Interviewer: What is the target, and where is the site?

Designer: It is a bacterial protein containing a polymerase beta nucleotidyltransferase domain. The site spans parts of helices and neighbouring loops. All structures and binding effects here are inferred by computation, not observed.

Interviewer: The target sequence is: MERIYEEIAKIGRRNRVQKIVLFGSRARNTNHEKSDIDIAVYGCDDFEQFQHEVEEQTWTLLQYDIIDMEQDGISEELKQEIKKDGVILYEKI

The starting antibody Fv is: VH: QVQLQESGPGLVKPSETLSLTCTVSGYSDEDLYLNNWIRQPFGKGLEWMGYITDDDTKRFNPSLKNRVTISRDTSKNQFSLKLSSVTAADTAVYYCARWSPDTDTDYWGQGTTVTVSS VL: DIQMTQSPSSLSASVGDRVTITCRASQDAFNYLNWYQQKPGKAPKLLIYYLDELESGVPSRFSGSGSGTDYTFTISSLQPEDIATYFCQQFFRKLVTFGGGTKLEIK

A model of the two together, with the target as the first chain:
Amino acid sequence: MERIYEEIAKIGRRNRVQKIVLFGSRARNTNHEKSDIDIAVYGCDDFEQFQHEVEEQTWTLLQYDIIDMEQDGISEELKQEIKKDGVILYEKI
Amino acid sequence: QVQLQESGPGLVKPSETLSLTCTVSGYSDEDLYLNNWIRQPFGKGLEWMGYITDDDTKRFNPSLKNRVTISRDTSKNQFSLKLSSVTAADTAVYYCARWSPDTDTDYWGQGTTVTVSS
Amino acid sequence: DIQMTQSPSSLSASVGDRVTITCRASQDAFNYLNWYQQKPGKAPKLLIYYLDELESGVPSRFSGSGSGTDYTFTISSLQPEDIATYFCQQFFRKLVTFGGGTKLEIK
């Protein structure tokens, strides 16, 4: 898992995003082996490109749930989950 | 213990379709796998042809993509290769393989020789 | 398309020698590079996965290193049973590519 997270951070840096945060069961360490990889991305100008690169370049069969935190309608429940349990994978500066 | 066995005709005529099946036996764990076909012409290197995942996602070698079909039959624990419009250049040993990138597990069949000749 | 350039294509060395085989990828492999050993008439056998991790039961004389596009496989002290063809394998954008192979002989 740490190697996949390192690759995600490289993709974030290459796409000039501000921050990437792991959330969900993997961030809480309550996941099972087939649990999704839940990540939130902040400050991403081209979300489709970022999502495509994450899904296509990382060497895993696990599914991603990638949330663009710049979109409208992000629930307060999700924001609180990320604040409570989130693990930063990449942050600019 | 997981075992893979390739089966199918050893001789195929030019312009026809090469068809092979890989039968998977033994203990099945809960990992997700790539179900691959790889070929090796005599005295040459390995060429990855494509895979189908345990959830039916498919990827193919771009140099072969218009000729390759890979499918699964989960009721028989099998996955299959079809290669259309074969020529003598398709003569090779064909391997099936199951790889799990998330647990670094791989299993290979013993290989089967397919000759394309009239 | 990803291209893997593996060199040398053949190599002859003495027992006890250090052997080095290289692979160059046309694009960054993100360390998703494996090394396989293939003996005549047999399926390939995984020796090293994800750059430098030894598969279970593989002797410690085998090692991998590199980054980006340049990767190296080393046998620290060649043994007679190491006669084989060695292949690198890269994963990139969900596609798989093998290097051309290196046939290793004992002189």

Designer: Numbering is sequential along each chain. Antibody residues carry VH or VL; all others are the target's. Each variant is compared with the reference, the best design so far.

Interviewer: What does VL Asp52→Tyr in CDR-L2 do?

Designer: Predicted affinity is about unchanged. Neither side chain holds a steady target contact. Elsewhere, VL Phe30 gains packing on Ile11 and VL Tyr32 a hydrogen bond to the Trp59 backbone, without evident benefit.

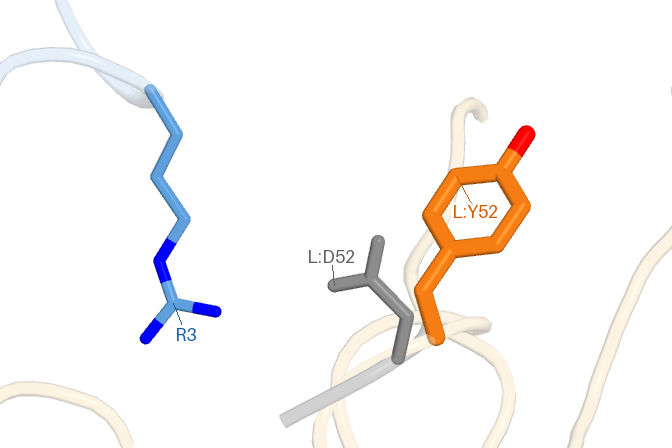
VL Asp52→Tyr near Arg3, with the old side chain gray, the new one orange and target residues blue. Here and below, any dashes link polar atoms that lie close in one sampled model; a bond that most other predictions lack is treated as absent in the text.

Interviewer: And VL Lys94→Tyr in CDR-L3?

Designer: It is predicted to bind worse. The lysine hydrogen-bonds to the backbone of Glu55, Thr58 and Thr60, and meets Glu56 through packing and a backbone-to-backbone bond. Tyrosine's pose is uncertain, but it probably cannot replace a flexible, charged donor among those backbone oxygens.

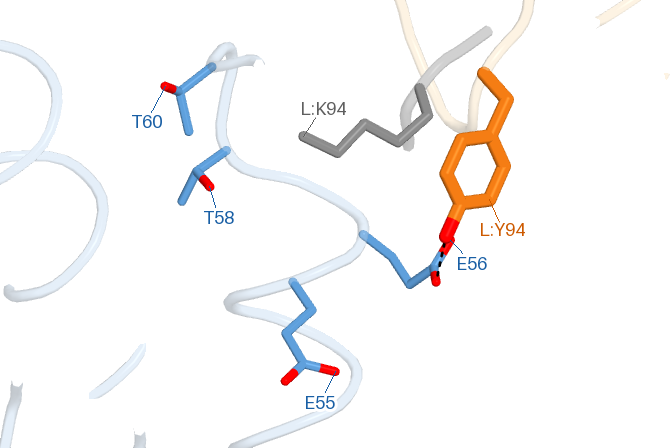
VL Lys94→Tyr with Glu55, Glu56, Thr58 and Thr60.

Interviewer: What about VL Phe30→Trp in CDR-L1?

Designer: It ranks about level. Phenylalanine packs against Glu7 and Lys10; tryptophan keeps both and reaches Ile11, so broader contact brings no clear advantage.

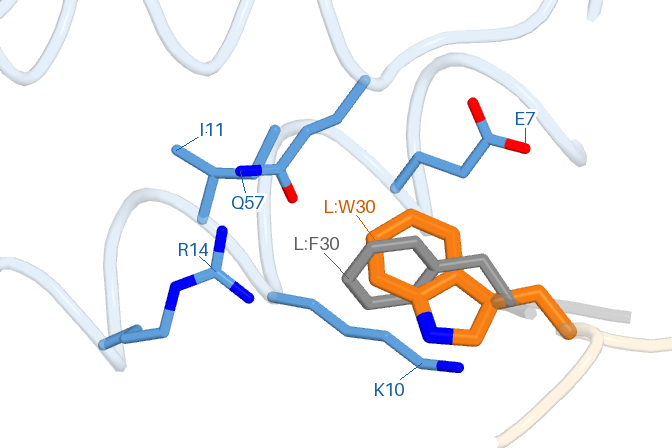
VL Phe30→Trp with Glu7, Lys10, Ile11, Arg14 and Gln57.

Interviewer: How does VH Leu34→Ile in CDR-H1 fare?

Designer: The ranking hardly moves. Leucine rests against Trp59 and Leu61. Isoleucine is similarly hydrophobic, but its placement is too uncertain to say those contacts survive.

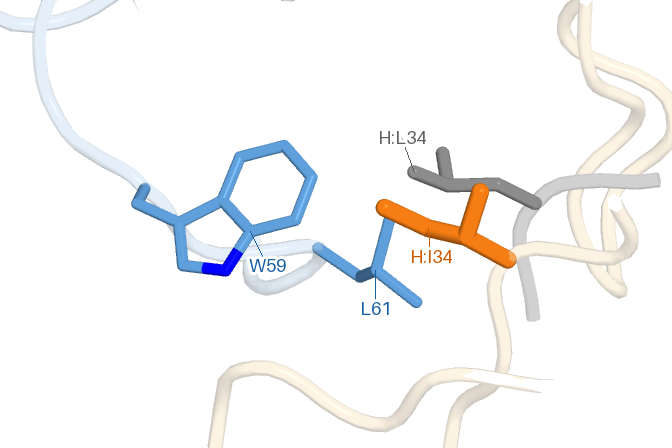
VH Leu34→Ile beside Trp59 and Leu61.

Interviewer: And VH Pro101→Ser in CDR-H3?

Designer: That is expected to reduce affinity. Proline also lies against Trp59 and Leu61, while the serine variant has no reliable pose. The ring plausibly supplies both a close nonpolar fit and loop rigidity.

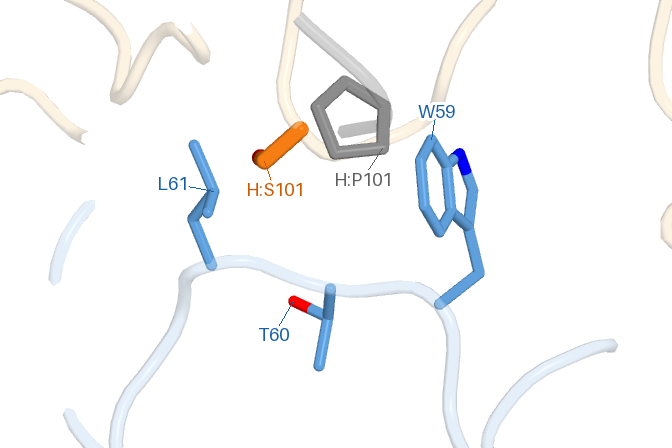
VH Pro101→Ser, laid onto the earlier design's pose, with Trp59, Thr60 and Leu61.

Interviewer: What happens with VL Asp52→Arg?

Designer: The prediction stays much the same. Arginine, like aspartate, finds no lasting partner, suggesting that charge matters little here.

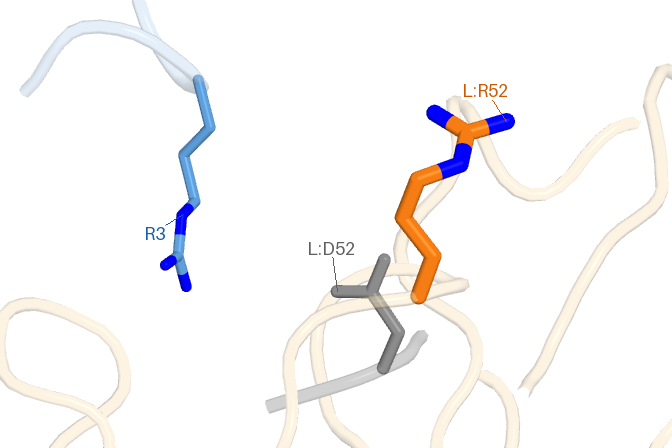
VL Asp52→Arg near Arg3.

Interviewer: What about VH Leu32→Ile in CDR-H1?

Designer: This variant ranks worse. Leucine packs against Lys34 and Leu61. Isoleucine branches closer to the backbone and may fit less well, though no dependable pose confirms that.

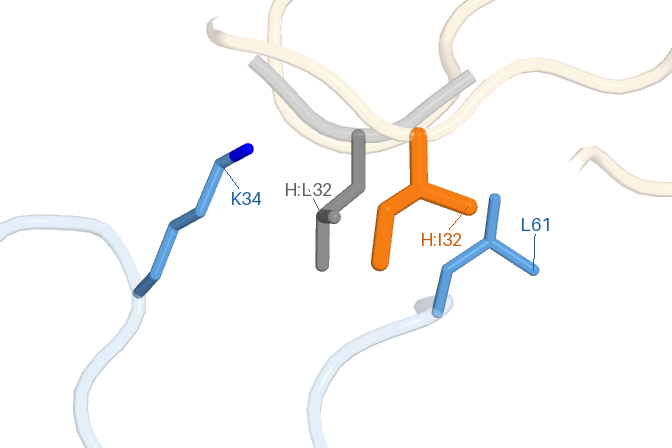
VH Leu32→Ile beside Lys34 and Leu61.

Interviewer: And VL Tyr50→Ala together with VL Arg93→Leu?

Designer: The pair leaves expected affinity roughly where it is. Alanine still touches Arg3, and leucine takes over arginine's packing on Gln57. Both positions may be tolerant, although opposing effects could cancel.

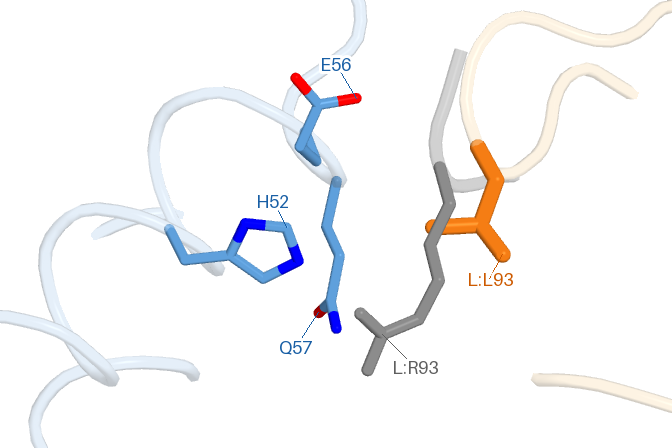
VL Arg93→Leu with His52, Glu56 and Gln57.

Interviewer: What does VL Phe91→Tyr in CDR-L3 do?

Designer: It is predicted to bind far better and becomes the reference. Both rings pack on Trp59, and the added hydroxyl shows no target hydrogen bond. Around it, VL Phe30 gains Arg14 and loses Glu7, VL Tyr32 bonds to the Gln57 backbone, and VL Phe92 packs on Gln57. VL Lys94 gives up its Glu56 packing and Thr60 backbone bond. The gain may come from this resettling, but no single contact explains it.

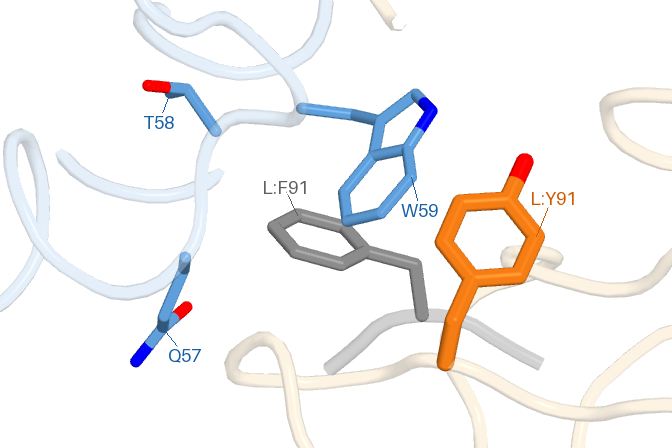
VL Phe91→Tyr with Gln57, Thr58 and Trp59.

Interviewer: And VH Asp102→Glu in CDR-H3?

Designer: It is expected to enhance affinity, and is carried forward. Both acids pack against Thr60 and hydrogen-bond to it and to the Leu61 backbone. Glutamate also reaches Leu62, so its extra methylene seems to add packing while preserving the bonds.

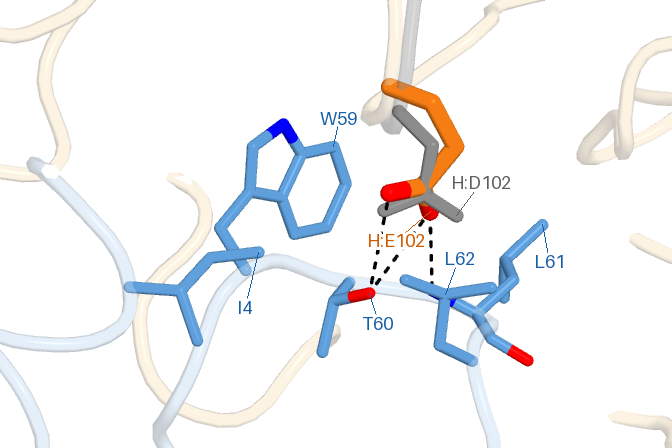
VH Asp102→Glu with Ile4, Trp59, Thr60, Leu61 and Leu62.

Interviewer: How about VH Pro101→Leu with VL Tyr32→Val?

Designer: Together they rank far worse. The proline packs on Trp59 and Leu61; the tyrosine packs on Glu7 and Trp59 and hydrogen-bonds to Glu7 and the Gln57 backbone. Valine lacks that reach and hydroxyl, and leucine lacks proline's constraint. The new pose is unresolved, and neither mutation can be blamed alone.

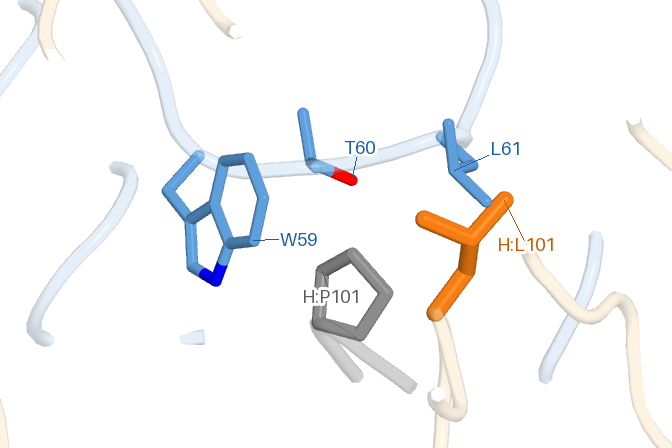
VH Pro101→Leu, laid onto the earlier design's pose, with Trp59, Thr60 and Leu61.

Interviewer: And VL Lys94→Leu?

Designer: Predicted binding is far worse. In this reference, lysine bonds to the backbone of Glu55, Glu56 and Thr58 and lies against Trp59. Leucine cannot be placed reliably, but as with tyrosine, losing the ammonium group is the likely cost.

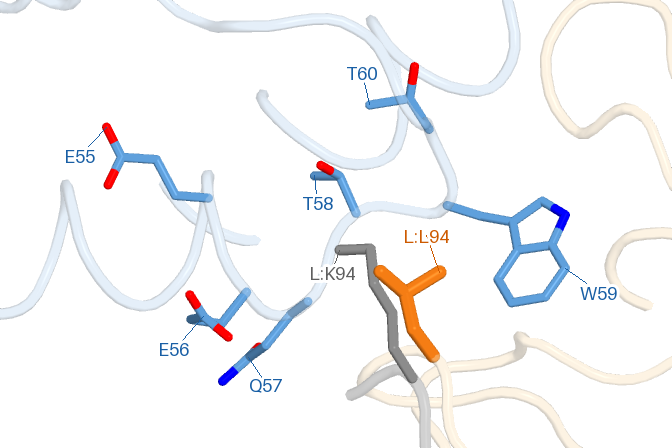
VL Lys94→Leu with target residues Glu55 through Thr60.

Interviewer: What about VH Glu102→Ser with VL Tyr32→Met?

Designer: A large drop in affinity is expected. Serine may be too short for glutamate's contacts with Thr60, Leu61 and Leu62, and methionine lacks the hydroxyl and ring that tyrosine offers Glu7, Gln57 and Trp59. The pose is uncertain, and the two effects cannot be separated.

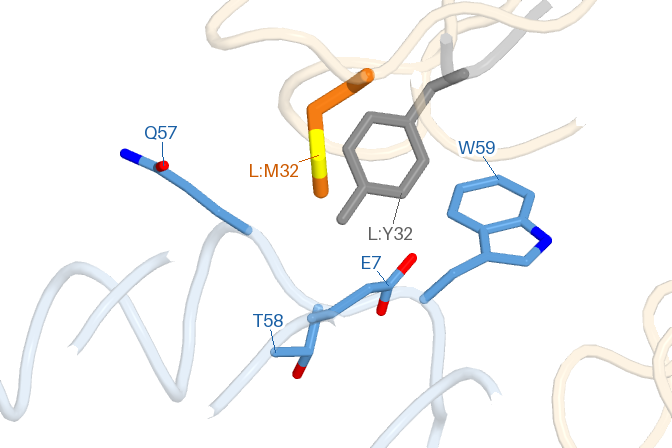
VL Tyr32→Met with Glu7, Gln57, Thr58 and Trp59.

Interviewer: And VH Leu34→Ile with VL Tyr91→Asp?

Designer: The combination ranks far worse. Aspartate still packs on Trp59 and adds hydrogen bonds to it, while isoleucine keeps Trp59 but loses Leu61. Elsewhere, VH Tyr51 gains Trp59, VH Thr53 gains Leu61 and VH Trp99 gains Arg3. However, VH Pro101 leaves Leu61, VH Glu102 stops packing on Thr60, and VH Asp104 loses a salt bridge to Arg3. Since isoleucine alone is about neutral in the starting design, suspicion falls on replacing a ring with a charge, which is costly to strip of water.

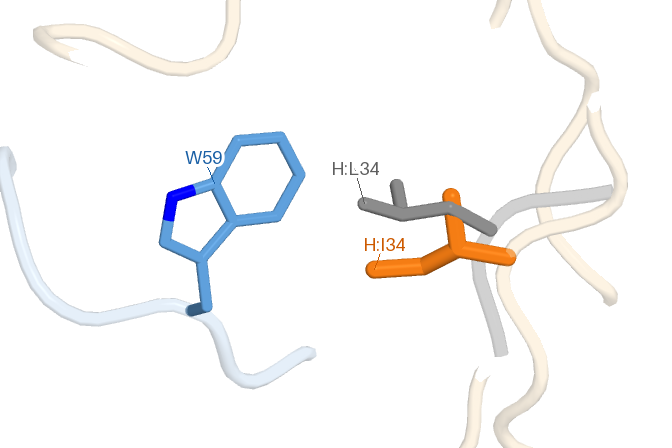
VH Leu34→Ile beside Trp59, with the old binder laid onto the new pose.

Interviewer: How does VH Arg59→Lys with VL Arg93→Ser fare?

Designer: It is predicted to bind better and becomes the reference. VH Arg59, in CDR-H2, forms a salt bridge with Glu56 in the starting design but only grazes it by this stage; lysine restores the bridge. At VL position 93, both residues merely brush Glu56 and Gln57. The bridge is a plausible cause, but the gain belongs to the pair.

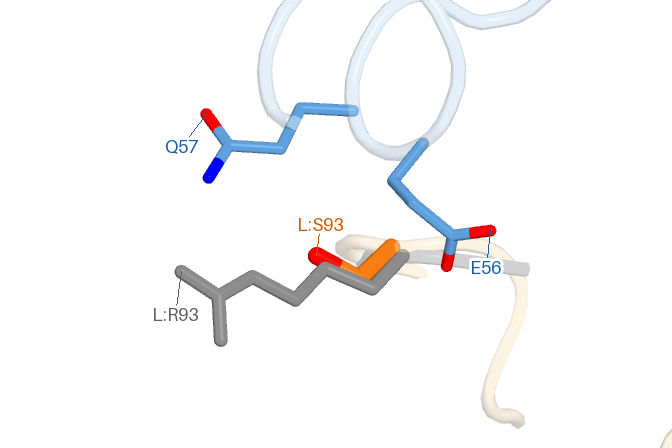
VL Arg93→Ser near Glu56 and Gln57.

Interviewer: What does VL Phe30→Trp do in this reference?

Designer: Here it ranks worse. Phenylalanine now rests on Arg14, whereas tryptophan covers Lys10, Ile11 and Arg14. The contacts do not explain the decline, but the larger ring helps in neither setting.

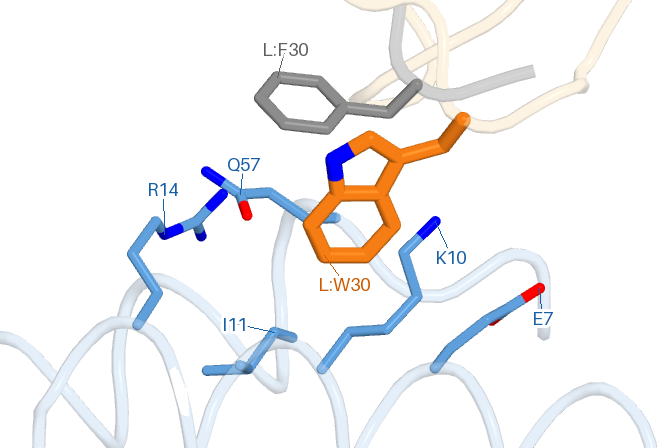
VL Phe30→Trp with Glu7, Lys10, Ile11, Arg14 and Gln57.

Interviewer: And VL Val96→Leu in CDR-L3?

Designer: It is expected to reduce affinity greatly. Valine has no steady target contact, and the variant's pose is unreliable, so contacts give no answer. Leucine might disturb the loop carrying VL Tyr91 and VL Lys94.

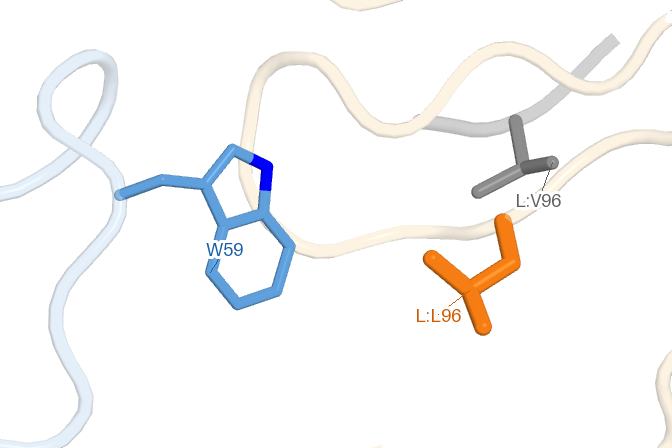
VL Val96→Leu near Trp59.

Interviewer: Which design is best overall?

Designer: The one combining VL Phe91→Tyr, VH Asp102→Glu, VH Arg59→Lys and VL Arg93→Ser. It ranks far better than the start, with a confidently predicted interface. Its sequence is: VH: QVQLQESGPGLVKPSETLSLTCTVSGYSDEDLYLNNWIRQPFGKGLEWMGYITDDDTKKFNPSLKNRVTISRDTSKNQFSLKLSSVTAADTAVYYCARWSPETDTDYWGQGTTVTVSS VL: DIQMTQSPSSLSASVGDRVTITCRASQDAFNYLNWYQQKPGKAPKLLIYYLDELESGVPSRFSGSGSGTDYTFTISSLQPEDIATYFCQQYFSKLVTFGGGTKLEIK

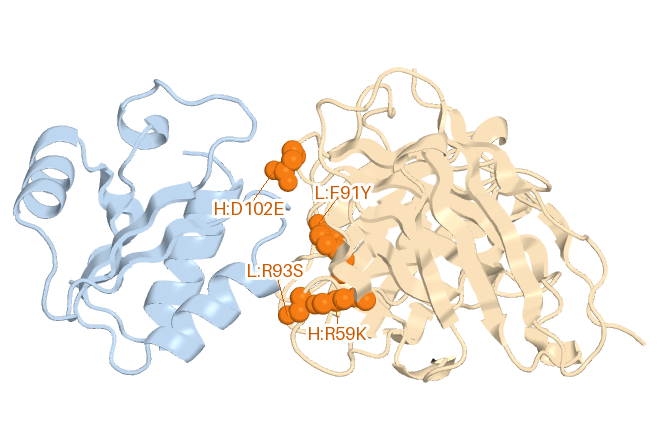
The final complex, with the target pale blue, the binder pale orange and side chains differing from the start as orange spheres.

Interviewer: So what does this target want from a binder?

Designer: The predictions favor a close, largely nonpolar fit around Trp59 and Leu61, supplied by VH Leu32, VH Leu34, VH Pro101 and VL Tyr91, with VL Tyr32 linking Trp59 to Glu7 and Gln57. They favor VL Lys94 donating hydrogen bonds to the backbone of Glu55, Glu56 and Thr58, and VH Glu102 reaching along Thr60 to Leu62. VH Lys59 opposite Glu56 is favored alongside VL Ser93, while VL position 52 seems permissive.

They argue against replacing VL Lys94 or VH Pro101, putting isoleucine at VH position 32, enlarging VL Phe30 or VL Val96, and, on the evidence of paired mutations, giving up the rings of VL Tyr32 or VL Tyr91.